Researcher: The target is a YcfA-like protein, or possibly one domain of it: MPKLPRLTAKEAEKLLFDADFILLRTQGSHRIYLKNEIRVVVPFHSGKIRHPKITKQVIKAIEETNQ

The starting binder is a 126-residue nanobody: QVQLVESGGGLVQAGGSLRLSCAASGRSISEYFFGWFRQAPGKEREIVGAISEGGDFTYYADSVRGRVTISRDYAQNTVYLQMNSLKPEDTAVYYCAAVDPFSSFRIDRSGDYDYWGQGTQVTVSS

A model of the two together, with the target as the first chain:
């Protein structure tokens, strides 16, 4: 896998949609995505996602769907 | 910190029904995503089903689909698992578990849930 880029929330959403996640719902600034048993939460604020854990969780979730 | 206590287990004949309860205290059930898990002797803990914090999303494992229903009672702060058409293969200790709905987790991964009850035994005789 290539190194994880720093992502905006909108870029993370695009990656999730490209991997066939659906937007399950939005609550406050948080959007919740689902594919099968995998739930992923992305906080939507301007700019790059500040917490690298969130970016890692998005990429990990996408990788788990390819297995 | 939420505390969970299961009840309603027992001995039942094959084909029968049971309703399990997961009574929560310390926090409202509206704050959590809930999963029901079960573990038979010598087997790994497995998902049975789950319900979202608002009750608008449910998930059921294929092995129980069509035979179980999960519901919530906010007034009693309790999550229920209604099990029908019980089979000997349903014999297990049943656990309720809770996780922050605004975290990333797998619905079926027991290790992703933060709060657990002590379990209630369900035994289905033939």
């Amino acid at each position: 896998m290539p190194k994880l880029p720093r992502l905006t929330a909108k870029e993370a959403e695009k990656l999730l949609f490209d991997a066939d996640f659906i937007l399950l719902r939005t609550q406050g600034s948080h959007r919740i995505y689902l594919k099968n048993e995998i739930r992923v939460v992305v906080p939507f604020h301007s700019g790059k996602i500040r917490h690298p854990k969130i970016t890692k969780q998005v990429i990990k979730a996408i990788e788990e769907t390819n297995q | 910190q939420v505390q969970l206590v299961e009840s309603g287990g027992g001995l039942v004949q094959a084909g029968g029904s049971l309703r399990l309860s997961c009574a929560a205290s310390g926090r409202s059930i509206s704050e959590y995503f809930f999963g029901w898990f079960r573990q038979a002797p010598g087997k790994e803990r497995e998902i049975v089903g789950a319900i979202s914090e608002g009750g608008d999303f449910t998930y059921y494992a294929d092995s129980v689909r069509g035979r179980v229903t999960i519901s919530r009672d906010y007034a009693q702060n309790t999550v229920y698992l209604q099990m029908n058409s019980l089979k000997p293969e349903d014999t297990a200790v049943y656990y309720c578990a809770a996780v922050d709905p605004f975290s990333s987790f797998r619905i079926d991964r027991s290790g992703d849930y933060d709060y657990w009850g002590q379990g209630t035994q369900v035994t289905v005789s033939s």

How does it sit?

Modeller: All structures and effects on binding here are computational predictions, not measurements. Numbering runs sequentially along each chain rather than by an antibody scheme.

The binder's CDR3 lies along a target strand, with backbone hydrogen bonds from F105 to target R39 and from I107 to E37 in the adjoining loop. Binder S104 bonds to the backbone of target V41, and binder R109 pairs with E64 on a helix. From CDR1, F33 rests against target R39. In CDR2, E53 forms a salt bridge with target R25, while F57 and Y59 meet target L34 and E37. Each round is compared with the parent, the best design so far.

Researcher: Is binding impaired by Y59R, S103A and R109Y together?

Modeller: No, it's predicted to be preserved. Binder position 59 trades a hydrogen bond with target E37 for a salt bridge, while Y109 gives up the bridge to E64 and leaves the like-charged K60. Position 103 only grazes target V41 either way. Gains and losses may cancel, and the parent stays.

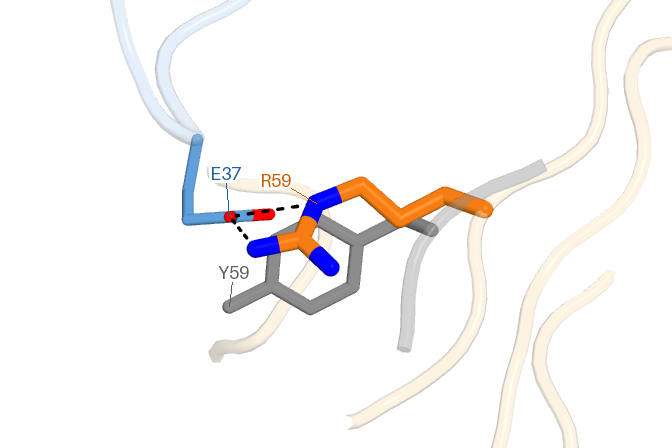
Y59R beside target E37, with the old side chain in gray, the new one in orange and target residues in blue. Only one of the repeated predictions is pictured each time, with dashes for its possible hydrogen bonds; the discussion ignores those that don't recur across predictions.

Researcher: Judge F33W, E53Y and I107K: does binding drop?

Modeller: Yes, predicted binding drops sharply, with no reliable placement on the target. The changes enlarge the ring against target R39, remove the acid paired with R25 and put a charge beside E37. Any of them could be responsible.

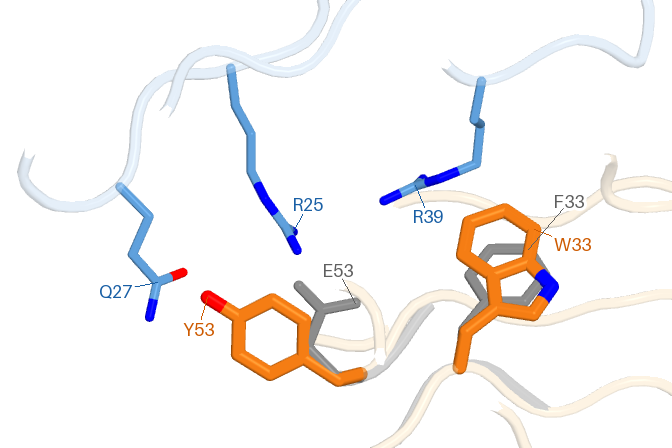
E53Y and F33W laid onto the parent's pose, with target R25, Q27 and R39.

Researcher: G54K, P101K and F102I: good idea or bad idea?

Modeller: Good idea, as predicted affinity rises greatly. In CDR2, K54 lies against target R25, where glycine had no steady contact, perhaps using its long hydrocarbon stem. In CDR3, K101 keeps the backbone bond to target R39, and I102 meets H30 where phenylalanine met Q27 and I32. The credit belongs to the set, which becomes the parent.

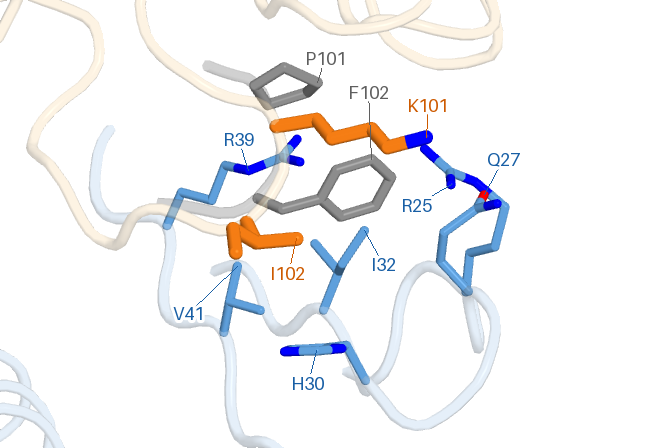
F102I and P101K with target R25, Q27, H30, I32, R39 and V41.

Researcher: Should S104T be considered a gain-of-binding change?

Modeller: No, it's computed to be neutral. Threonine keeps a hydroxyl, and like serine it bonds to the backbone of target V41 and touches V40 and Q57. The extra methyl seems to fit, but isn't carried forward from this round.

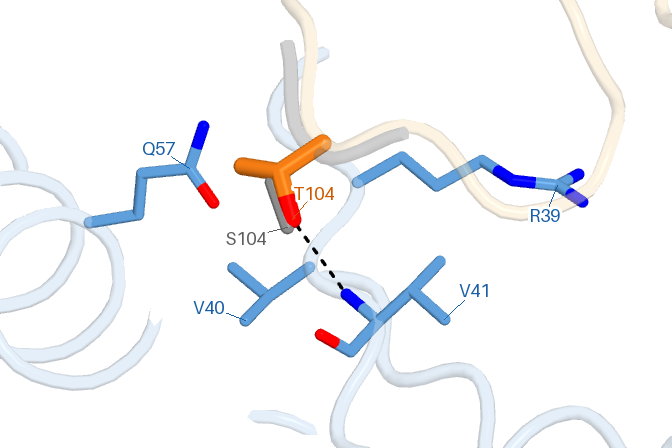
S104T with target R39, V40, V41 and Q57.

Researcher: Does E53D retain, exceed or fall short of the parent's binding?

Modeller: It falls far short in the prediction. The binder's glutamate bridges both R25 and R39 on the target. Aspartate keeps R25 and bonds to Q27, but loses R39. Binder K54 also leaves R25, though F57 gains target L24. The same charge on a shorter arm apparently can't span both arginines.

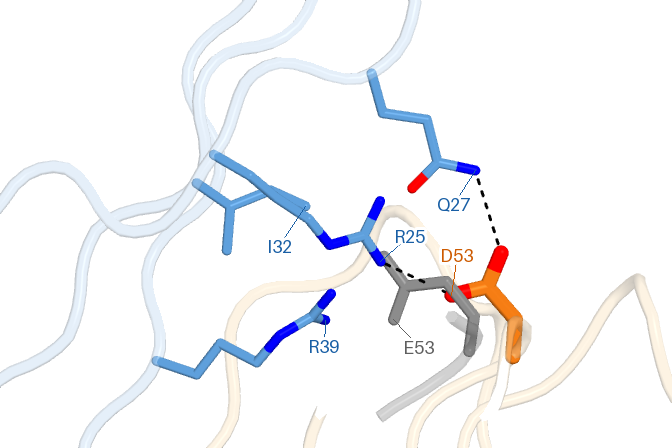
E53D with target R25, Q27, I32 and R39.

Researcher: Does F33H improve affinity?

Modeller: No, expected affinity drops steeply, and the complex becomes uncertain. The binder's phenylalanine offers target R39 a flat, nonpolar face, a common partner for arginine. Histidine's smaller, more polar ring may be a poor substitute.

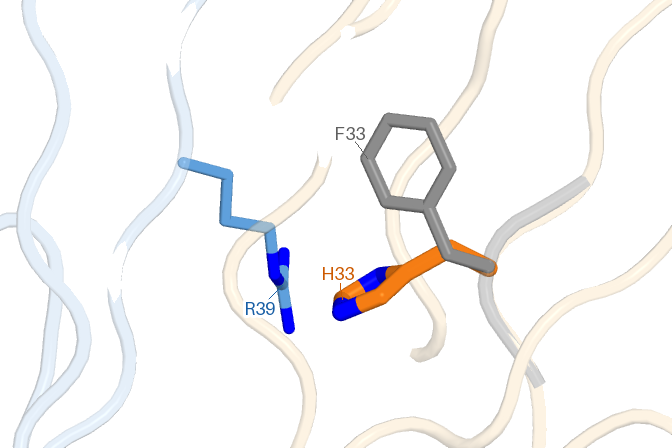
F33H laid onto the parent's pose, with target R39.

Researcher: Is binding impaired by S52A?

Modeller: Not at all; it's predicted to be enhanced. Either residue only brushes target R39, so the direct contact explains little. Nearby, binder D56 and F57 both gain contact with target L24, suggesting that losing the hydroxyl lets CDR2 settle differently. A52 joins the parent.

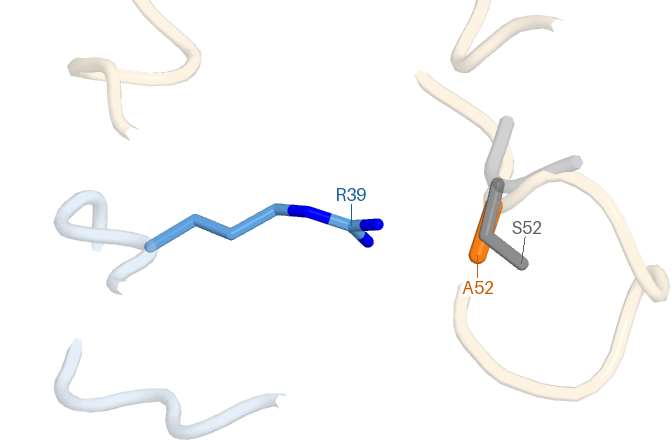
S52A beside target R39.

Researcher: Judge I102G: does binding drop?

Modeller: No, it's modelled as holding steady. The binder loses its contact with target H30, and glycine only skims V41. That side chain looks dispensable here, but with nothing gained the parent keeps isoleucine.

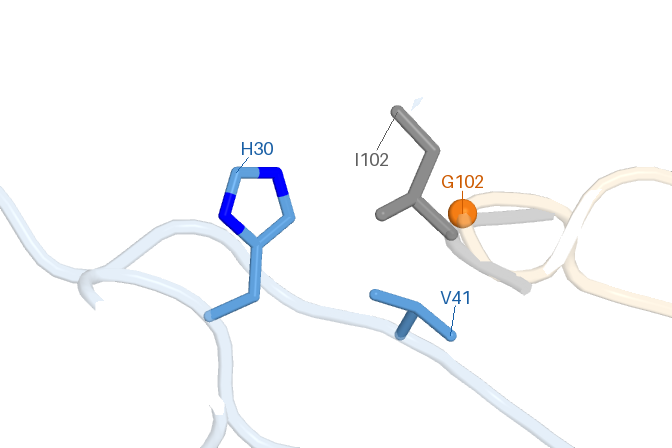
I102G with target H30 and V41.

Researcher: Is S104D a good idea or a bad one for binding?

Modeller: A bad one: predicted binding drops heavily, leaving no trustworthy arrangement. The binder's serine bonds to the backbone of target V41 and sits against Q57. Since threonine also fits, the site probably suits a small neutral hydroxyl, whereas a carboxylate would be costly to shield from water.

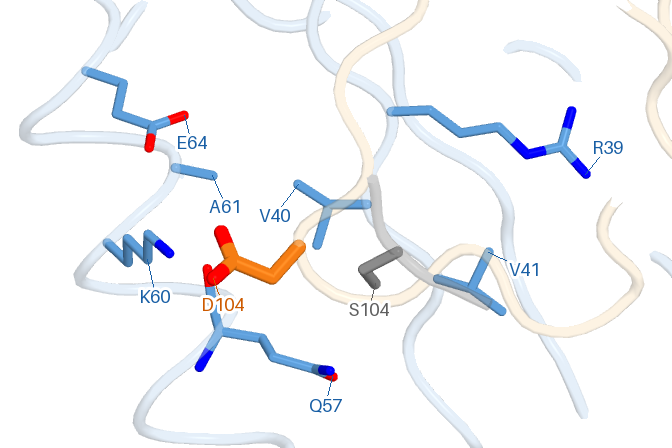
S104D laid onto the parent's pose, with target R39, V40, V41, Q57, K60, A61 and E64.

Researcher: Does Y59R on its own count as a gain-of-binding change?

Modeller: No, its computed effect is neutral. Arginine again replaces the hydrogen bond to target E37 with a salt bridge, while binder D56 loses touch with target L24. Either polar pairing seems to serve, and Y59 stays.

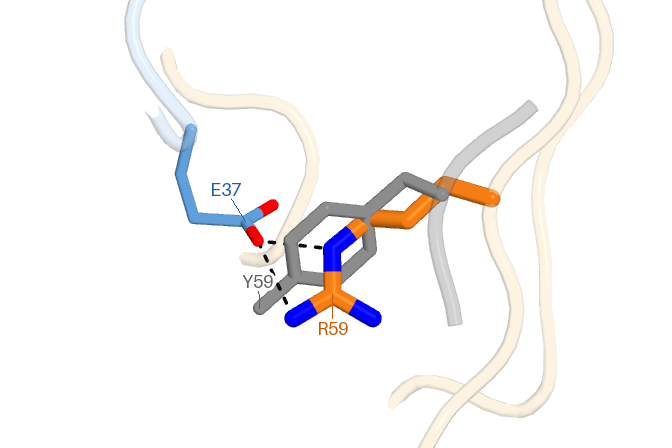
Y59R beside target E37.

Researcher: Do K54N and I107K together retain, exceed or fall short of the parent's binding?

Modeller: They're predicted to fall far short. The shorter N54 hardly reaches target R25. Binder K107 keeps the backbone bond with target E37 and adds a bond to the backbone of N36, but binder E53 and Y59 lose their close fit against R25 and E37 respectively. A looser CDR2 may outweigh the new bond, though neither change can be blamed alone.

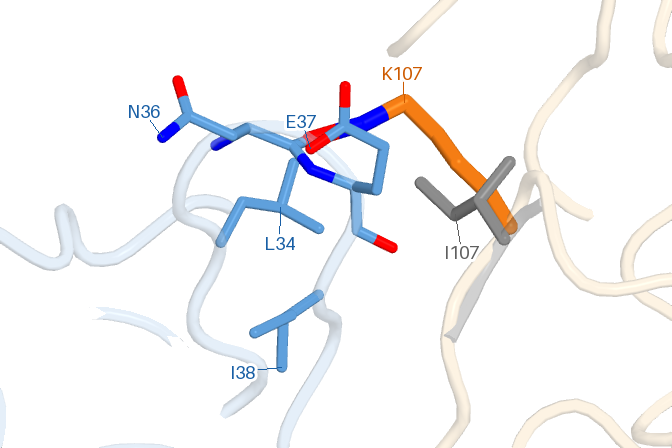
I107K with target L34, N36, E37 and I38.

Researcher: Do D56S, S103G and R106V improve affinity?

Modeller: No, modelled affinity is much lower, and no dependable complex emerges. In the parent, D56 touches target L24 and bridges to R25, S103 grazes R39 and V41, and R106 leans on I38. The set removes two charges and probably makes CDR3 more flexible, and those effects can't be separated.

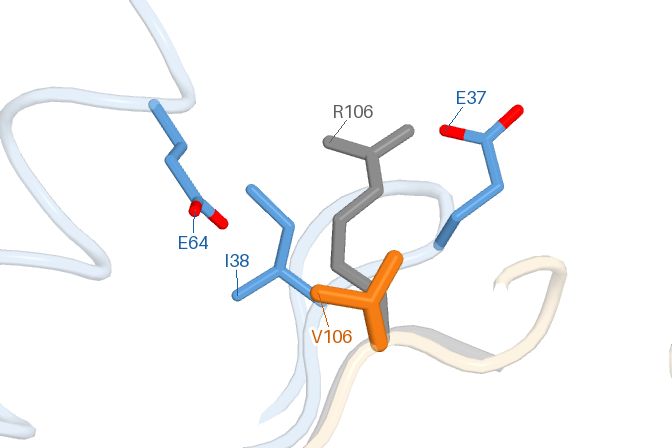
R106V laid onto the parent's pose, with target E37, I38 and E64.

Researcher: Is binding impaired by F33Y?

Modeller: Yes, severely in the prediction, and the binder's placement is in doubt. Tyrosine only adds a hydroxyl to the ring that lies against target R39. Taken with histidine, this suggests the spot has little tolerance for a polar group on the ring.

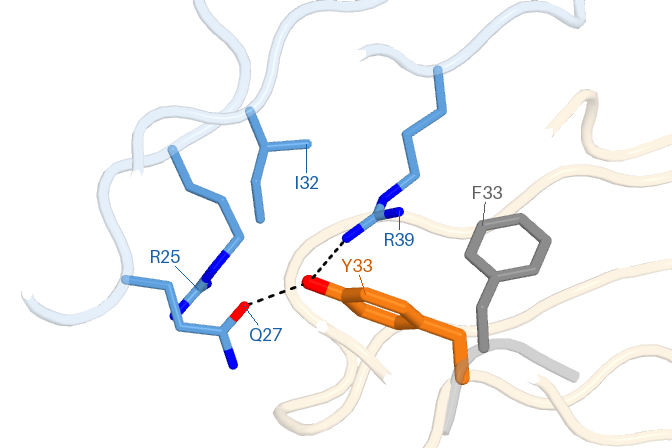
F33Y with target R25, Q27, I32 and R39.

Researcher: Judge F105L, R106N and I107A: does binding drop?

Modeller: Yes, it's expected to drop a long way, with no convincing bound structure. These CDR3 residues lie against target R39, I38 and E37 respectively. Their backbone could in principle still form its bonds, so the larger side chains may help hold it in place, though their separate shares are unknown.

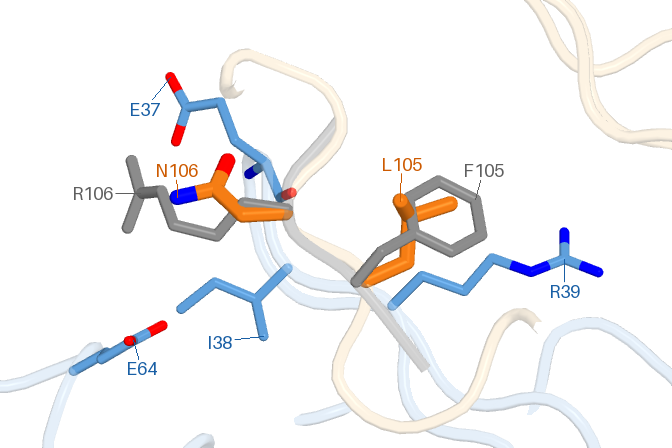
R106N and F105L laid onto the parent's pose, with target E37, I38, R39 and E64.

Researcher: K54F: good idea or bad idea?

Modeller: Bad idea; predicted binding drops. The ring keeps contact with target R25 and adds Q27, but binder D56 loses target L24. A flexible lysine may fit this loop better than a rigid ring, even one that touches more of the target.

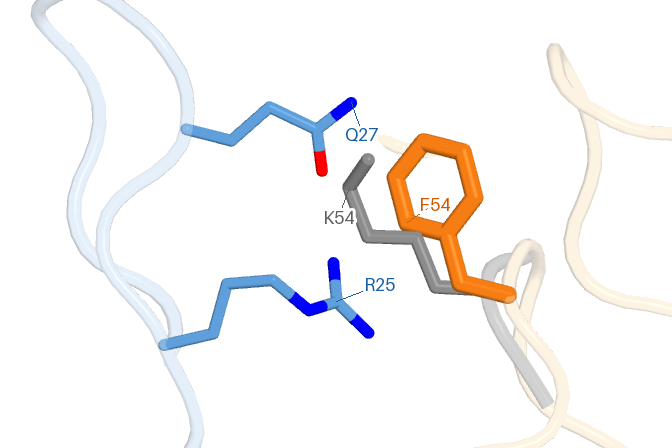
K54F with target R25 and Q27.

Researcher: Should F57V with S104T be considered a gain-of-binding variant?

Modeller: Yes, it's computed to gain binding, and becomes the parent. V57 largely withdraws from target L24 and L34, while T104 keeps the bond to V41 and meets V40 as well as Q57. Binder K101 and I102 gain target Q27, though E53 and D56 ease away from R25 and L24 respectively. The binder may be reseating toward CDR3. S104T was neutral on an earlier parent, which hints at a role for F57V without isolating it.

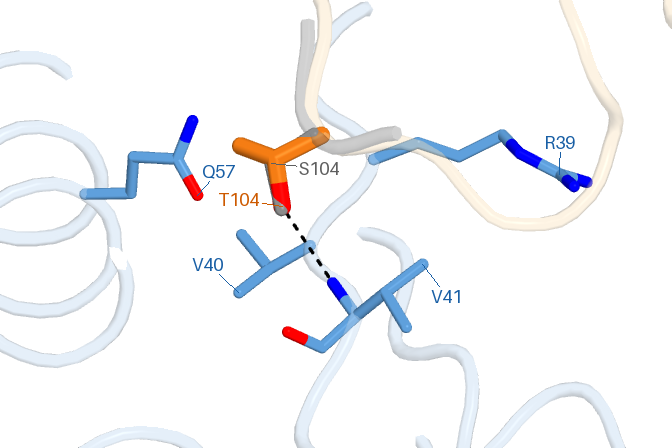
S104T with target R39, V40, V41 and Q57.

Researcher: Does D56L retain, exceed or fall short of the parent's binding?

Modeller: It's predicted to fall far short, with no credible docking. The binder's aspartate forms a salt bridge with target R25, which leucine can't make. The charge seems to matter more than anything a greasy side chain could offer nearby L24.

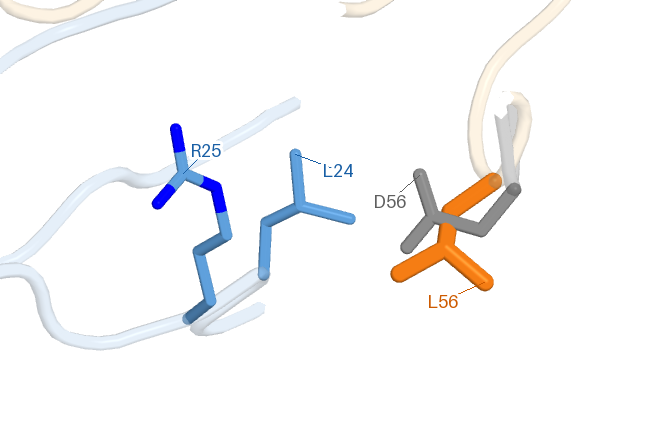
D56L with target L24 and R25.

Researcher: Does F33N improve affinity?

Modeller: No, predicted affinity drops. Asparagine scarcely reaches target R39, so the support from the ring is gone. Unlike the histidine and tyrosine variants of earlier parents, this one keeps a defined placement, a difference the contacts don't explain.

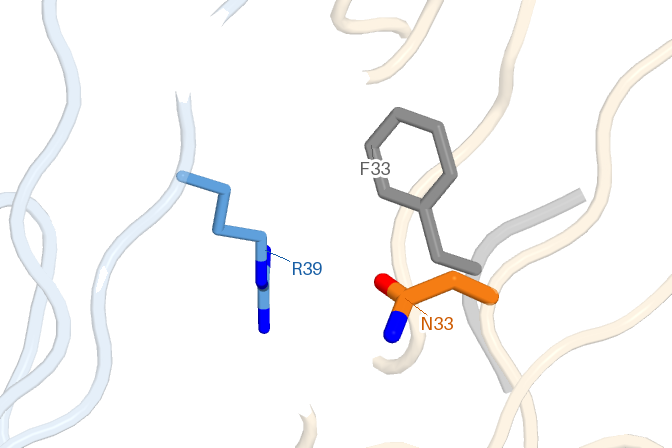
F33N beside target R39.

Researcher: Is binding impaired by K101A and I102F?

Modeller: Yes, it's modelled as impaired. Binder A101 keeps the backbone bond to target R39 but loses Q27. F102 keeps Q27 and exchanges H30 for I32. Either the lost lysine or the returning ring could be the cost, and the parent stays.

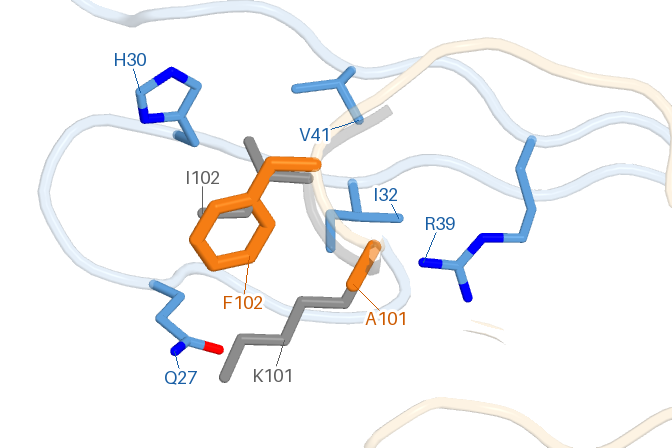
I102F and K101A with target Q27, H30, I32, R39 and V41.

Researcher: Which design comes out best overall?

Modeller: The one carrying S52A, G54K, F57V, P101K, F102I and S104T. It has a confidently modelled interface and is predicted to bind far better than the start: QVQLVESGGGLVQAGGSLRLSCAASGRSISEYFFGWFRQAPGKEREIVGAIAEKGDVTYYADSVRGRVTISRDYAQNTVYLQMNSLKPEDTAVYYCAAVDKISTFRIDRSGDYDYWGQGTQVTVSS

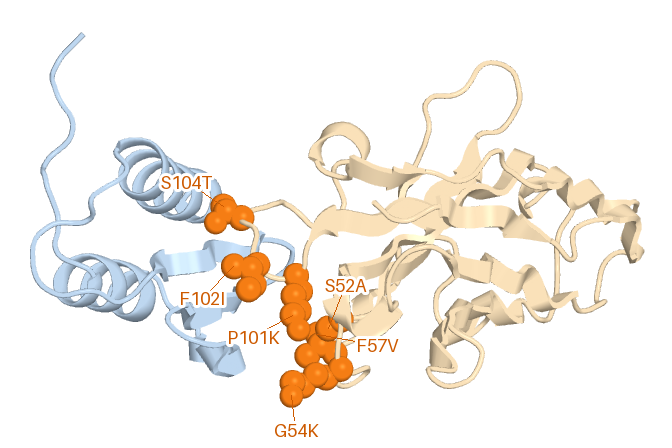
The final complex, with the target in pale blue, the binder in pale orange and side chains that differ from the start as orange spheres.

Researcher: So what does this target want from a binder?

Modeller: The predictions favor a CDR3 whose backbone pairs with target E37 and R39, with F105, R106 and I107 kept as a group. Binder position 104 suits serine or threonine, bonding to the backbone of target V41.

They also favor meeting the target's arginines precisely: phenylalanine at binder position 33 against R39, glutamate at 53 to span R25 and R39, and aspartate at 56 for R25. Lysine at 54 and alanine at 52 are preferred in that loop. K101 with I102, and V57 with T104, are supported as combinations. There is more freedom at binder position 59, which takes tyrosine or arginine, and at 102, which tolerates glycine.

The predictions argue against polar replacements at binder position 33, a shorter acid at 53, a bulky ring at 54, a hydrophobic swap at 56 and an acid at 104.